The target is a DUF5666 domain-containing protein.

Target sequence: MASAPKAFYRAALPTALTAVYTVPAAGQAVITNIVATNSATTSASVTVRLGGVPLLANVGIAPHGVLTLDVRQVLNAGDKIEVQGNAAQALTHISGVEVS

Starting antibody Fv, with the heavy (HC) and light (LC) chains each numbered sequentially: VH: QVQLVESGGGVVRPGRSLRLSCAASGFTFSDYNMNWVRQAPGKGLEWVAYIDYYGDFKYYRDSVKGRFTISRDDSKNTLYLQMNSLRTEDTAVYYCARRTELKIGPPFPANVMDVWGLGTTVTVSS VL: DIVMTQSPLSLSVTPGEPASISCRSSQSLLSYGGYSLLDWYLQKPGHSPQLLIYLASYRFSGVPDRFSGSGSGTEYTLKISRVEAEDVGVYYCMQGYDTPYTFGQGTKLEIK

All structures and outcomes here are computed predictions, not measurements.

## Candidate 1: HC R99F and LC T99I

Modeling suggests that with HC R99F and LC T99I, the binder gains a great deal of affinity over the starting design. In CDR-H3, Arg99 rests on target Ala16 and hydrogen bonds to target Thr18 and the Leu17 backbone. Phe keeps only the Ala16 contact, but HC Pro109 now meets target Thr18, HC Asn111 meets Ala16, and HC Phe108 moves from target Tyr9 and Val20 to Ala12.

In CDR-L3, Ile99 keeps the backbone hydrogen bond with target Asn86 and adds packing against Thr15 and Asn86, although LC Gly96 loses its bond to Thr15. Better nonpolar packing may outweigh the lost hydrogen bonds, but neither mutation can be credited alone. Both carry forward as the current lead.

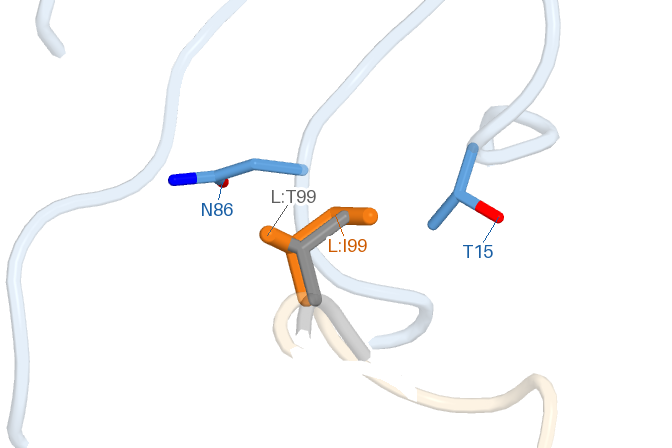
LC T99I beside target Thr15 and Asn86, with the old side chain in gray, the new one in orange and target residues in blue. The close-ups each come from a single predicted structure, whose polar contacts are dashed; the text goes by what most predictions agree on, which may be fewer bonds.

## Candidate 2: HC Y54N and F57I

Against the current lead, HC Y54N with F57I is predicted to bind far more weakly. In CDR-H2, Tyr54 lies against target Leu17, Arg49, Gly52 and Glu82 and hydrogen bonds to Glu82, while HC Phe57 covers target Thr47, Ala57 and Asn58. The variant has no reliable bound structure, but the smaller side chains probably cannot cover what the two rings do.

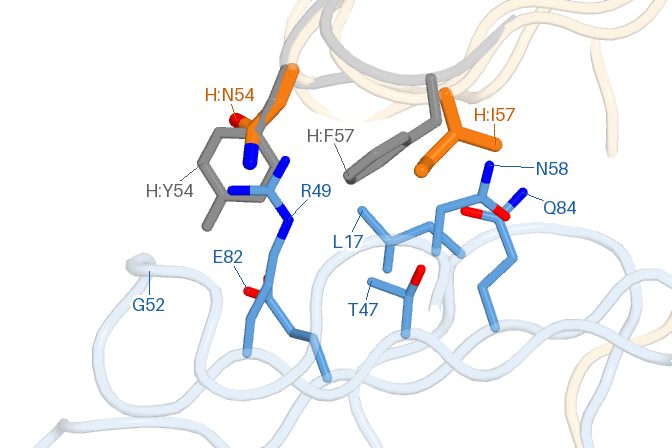
HC Y54N and F57I laid onto the earlier pose, near target Leu17, Thr47, Arg49, Asn58 and Glu82.

## Candidate 3: HC Y53F and Y54N

With HC Y53F and Y54N in place, the modeled binder falls far short of the current lead. Like its neighbor Tyr54, HC Tyr53 contacts target Leu17 and hydrogen bonds to Glu82. Phe lacks the hydroxyl and Asn has a shorter reach, so both bonds to the carboxylate may be lost, though the pose is too uncertain to tell.

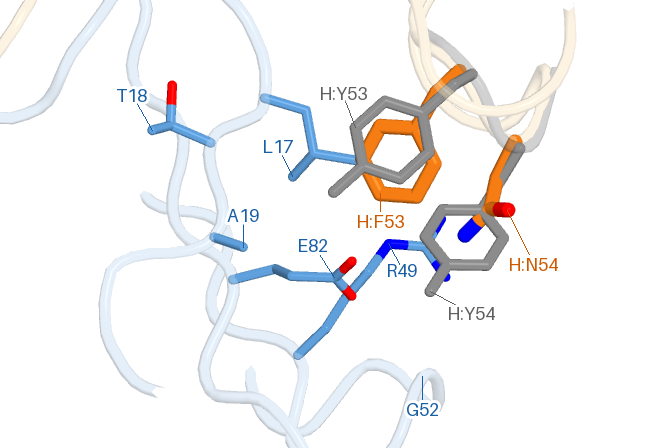
HC Y53F and Y54N overlaid on the earlier pose, with target Leu17, Arg49 and Glu82.

## Candidate 4: HC N33W and N111W

The predicted effect of HC N33W plus N111W on binding is strongly unfavorable. Asn33 in CDR-H1 hydrogen bonds to the target Leu17 backbone, and Asn111 in CDR-H3 touches target Ala16 and bonds to Thr18. No dependable pose emerges. Two bulky indoles plausibly crowd a target segment that small amides can approach closely.

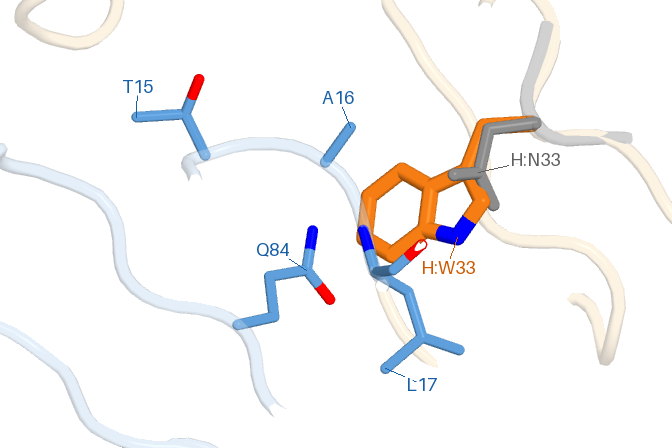
HC N33W placed on the earlier pose, beside target Thr15, Ala16, Leu17 and Gln84.

## Candidate 5: HC Y53W and Y54W

Modeling suggests that HC Y53W and Y54W together cost the binder much of its affinity. The tyrosines each pair a ring against target Leu17 with a hydrogen bond to Glu82, whereas the tryptophan variant cannot be placed with confidence. Aromatic character alone seems insufficient, perhaps because Trp is wider and holds its donor in a different place.

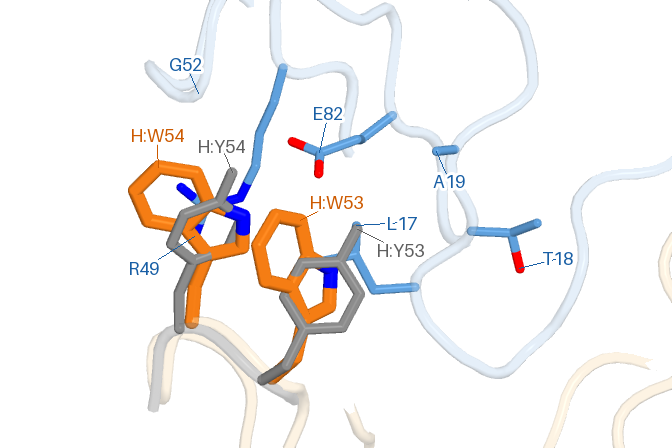
HC Y53W and Y54W superimposed on the earlier pose, around target Leu17, Arg49 and Glu82.

## Candidate 6: HC Y50R and Y53W

Compared with the current lead, HC Y50R with Y53W gives much weaker computed binding. Tyr50 in CDR-H2 sits against target Ala16 and Gln84, hydrogen bonding to Gln84 and the Leu17 backbone. A flexible, charged Arg is probably a poor substitute, but the new contacts are unresolved and Y53W could also be responsible.

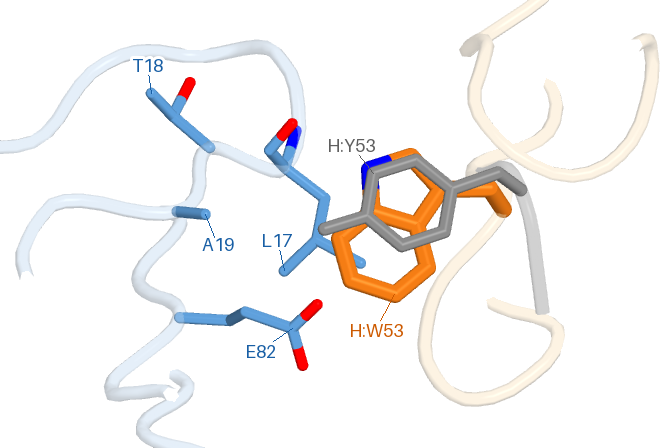
HC Y53W on the earlier pose, with target Leu17, Thr18, Ala19 and Glu82.

## Candidate 7: HC N33T

With HC N33T in place, the binder is expected to underperform the current lead by a wide margin. Thr only grazes target Leu17, losing the bond Asn makes to its backbone. HC Tyr50 also switches its backbone hydrogen bond from target Leu17 to Thr15 and stops packing against Ala16 and Gln84. This single mutation suggests that Asn33 both grips the target and helps position Tyr50.

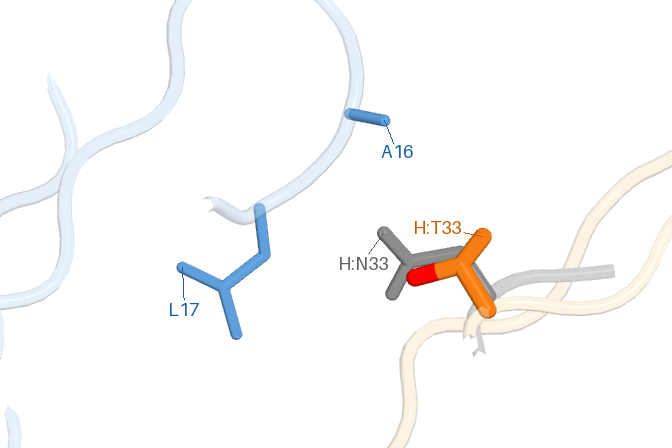
HC N33T next to target Ala16 and Leu17.

## Candidate 8: HC N33F and Y54R

The computed effect of HC N33F plus Y54R on binding is highly unfavorable. No trustworthy structure results, so the explanation rests on chemistry. Phe cannot replace the side-chain hydrogen bond to the target Leu17 backbone, and Arg, although it might pair with target Glu82, would bring positive charge close to target Arg49.

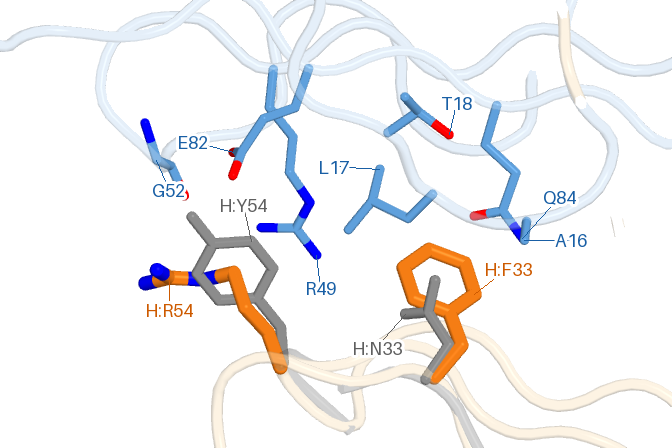
HC N33F and Y54R laid onto the earlier pose, near target Ala16, Leu17, Arg49 and Glu82.

## Candidate 9: HC Y53A

Modeling points to a large loss of affinity upon HC Y53A. Ala makes no lasting target contact, giving up the packing against Leu17 and Glu82 and the bond to Glu82. Other contacts also go, including the backbone bond between LC Tyr97 and target Ala88. A new bond from HC Glu101 to the target Ala19 backbone apparently does not compensate. Here Tyr53 matters in its own right.

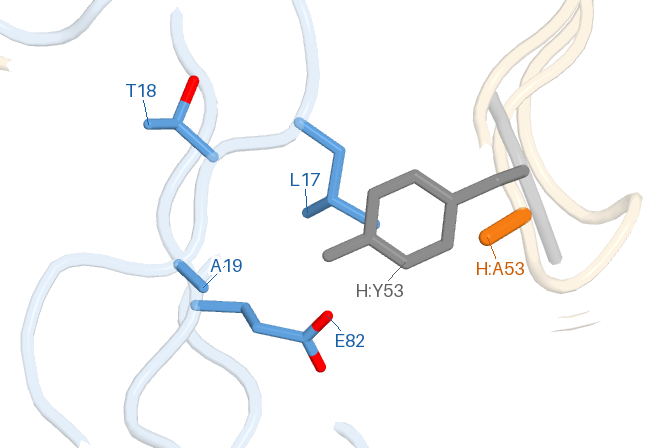
HC Y53A with target Leu17, Thr18, Ala19 and Glu82.

## Candidate 10: HC Y54D and LC Y32F

Versus the current lead, HC Y54D with LC Y32F is far weaker in predicted binding. Asp removes a ring and puts negative charge where Tyr54 bonds to target Glu82, so repulsion is plausible. In CDR-L1, Tyr32 leans on target Leu91, which Phe could in principle still do. The binding mode is uncertain, and the two effects cannot be separated.

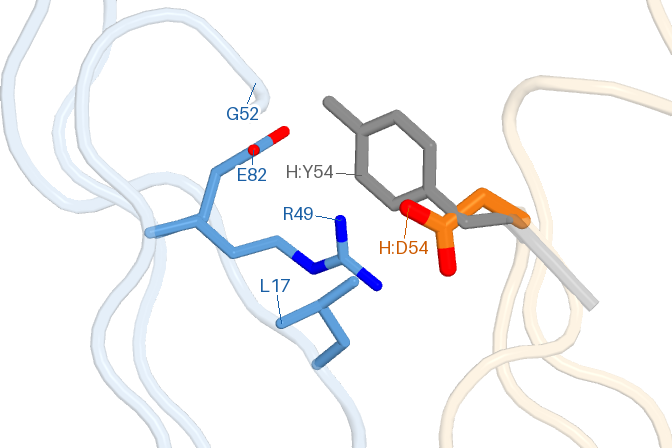
HC Y54D overlaid on the earlier pose, among target Leu17, Arg49, Gly52 and Glu82.

## Candidate 11: LC S31P

With LC S31P in place, the binder is predicted to outbind the current lead. Ser31 in CDR-L1 has no persistent target contact, whereas Pro packs against target Ala88. LC Tyr97 gains a hydrogen bond to the Ala88 backbone while losing contact with target Gln89. The proline ring likely suits the small nonpolar alanine and may also stiffen CDR-L1. S31P joins the current lead.

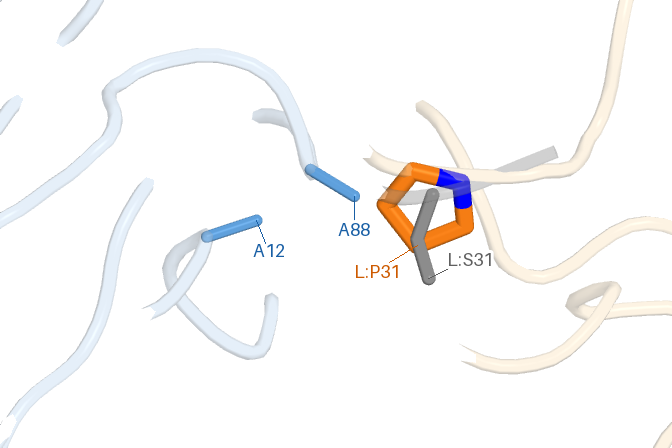
LC S31P with target Ala12 and Ala88.

## Candidate 12: HC N33D and LC D98N

The modeled effect of HC N33D plus LC D98N on binding is unfavorable. HC Asp33 keeps the bond to the target Leu17 backbone, and Asn98 in CDR-L3 touches target Ala87 just as Asp does. The contacts do not explain the decline.

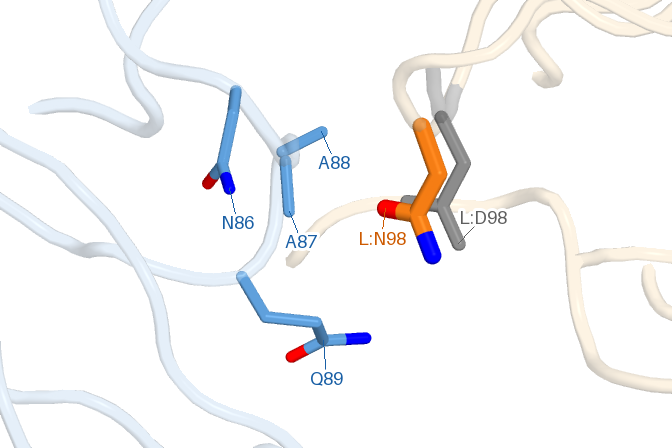
LC D98N beside target Asn86, Ala87, Ala88 and Gln89.

## Candidate 13: HC D52I

Modeling suggests that affinity drops sharply upon HC D52I. In the current lead, Asp52 of CDR-H2 contacts target Leu17 and forms a salt bridge with target Arg49. The Ile variant yields no convincing pose. Losing the charge partner for Arg49 is a likely cause, and the branched side chain may also fit poorly.

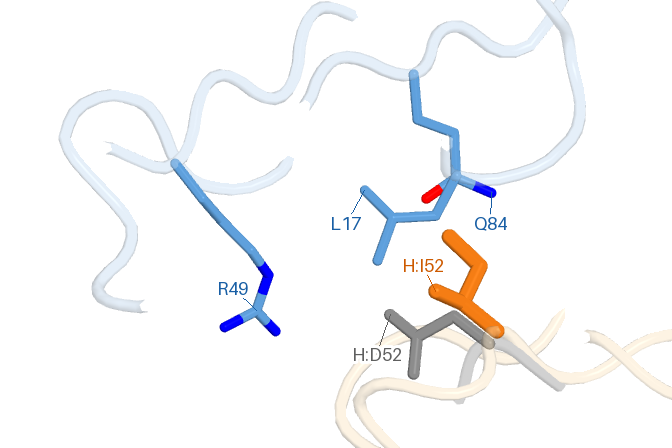
HC D52I placed on the earlier pose, near target Leu17, Arg49 and Gln84.

## Candidate 14: HC K103Q and LC D98S

Against the current lead, HC K103Q with LC D98S is predicted to bind more strongly. Neither Lys nor Gln at this CDR-H3 position consistently reaches the target, and LC Ser98 retains Asp's contact with target Ala87. Both mutations remove a charge, but the contacts do not reveal why the pair helps or which one matters. Both carry forward.

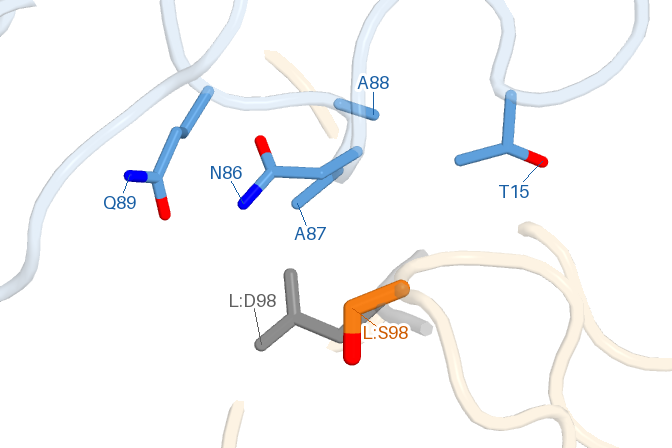
LC D98S with target Thr15 and the loop from Asn86 to Gln89.

## Candidate 15: HC Y50T and LC Y101A

With HC Y50T and LC Y101A in place, the binder is expected to underperform the current lead. Neither smaller residue stays in touch with the target. Gone are HC Tyr50's interactions with target Ala16, Leu17 and Gln84, along with the packing and hydrogen bond between CDR-L3 Tyr101 and target Thr15. HC Phe108 also leaves target Pro14. These losses presumably outweigh a new contact between HC Glu101 and target Thr18, and neither mutation is kept.

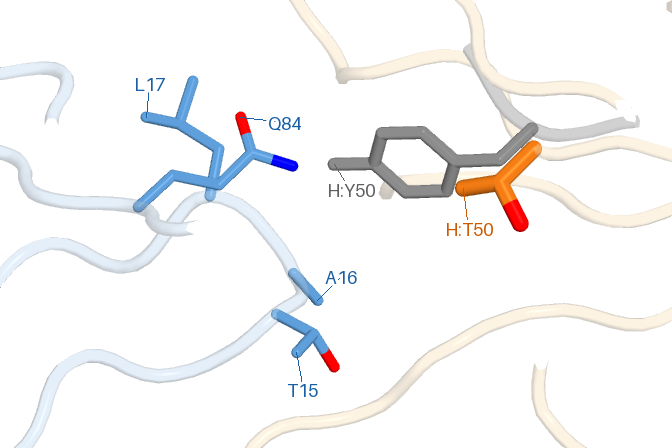
HC Y50T beside target Thr15, Ala16, Leu17 and Gln84.

## What the target wants from a binder

The best design overall is candidate 14, carrying HC R99F and K103Q with LC S31P, D98S and T99I. Its interface is modeled with confidence, and its predicted binding is far better than the starting design's.

Final sequence: VH: QVQLVESGGGVVRPGRSLRLSCAASGFTFSDYNMNWVRQAPGKGLEWVAYIDYYGDFKYYRDSVKGRFTISRDDSKNTLYLQMNSLRTEDTAVYYCARFTELQIGPPFPANVMDVWGLGTTVTVSS VL: DIVMTQSPLSLSVTPGEPASISCRSSQSLLPYGGYSLLDWYLQKPGHSPQLLIYLASYRFSGVPDRFSGSGSGTEYTLKISRVEAEDVGVYYCMQGYSIPYTFGQGTKLEIK

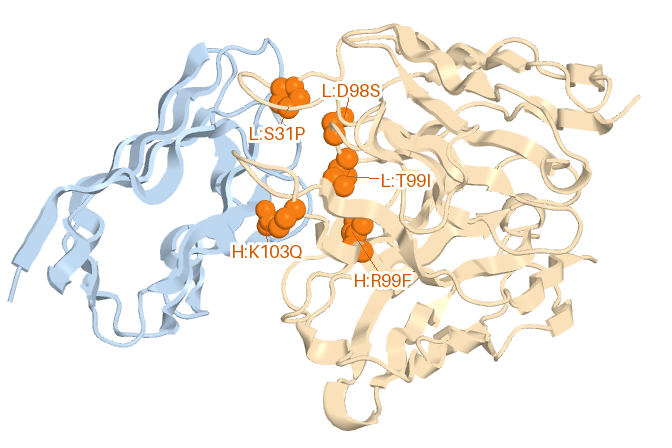
The final complex, with the target in pale blue, the binder in pale orange and side chains that differ from the start as orange spheres.

The predictions favor a heavy chain that surrounds target Leu17 and pairs with the polar residues nearby. That means Asn at HC 33 and Tyr at HC 50 for the Leu17 backbone, tyrosines at HC 53 and 54 for target Glu82, and Asp at HC 52 for target Arg49. Single mutations support HC Asn33, Asp52 and Tyr53, while the case for HC Tyr50, Tyr54 and Phe57, and for LC Tyr101, rests on contacts and paired mutations.

Around that core, the models favor nonpolar packing against the target's loops: LC Pro31 on Ala88 and, as a pair, HC Phe99 on Ala16 with LC Ile99 on Thr15 and Asn86. They also prefer the neutral pair of HC Gln103 and LC Ser98. They disfavor shrinking the contact aromatics, putting Trp or Arg into the core, or removing the HC Asp52 salt bridge.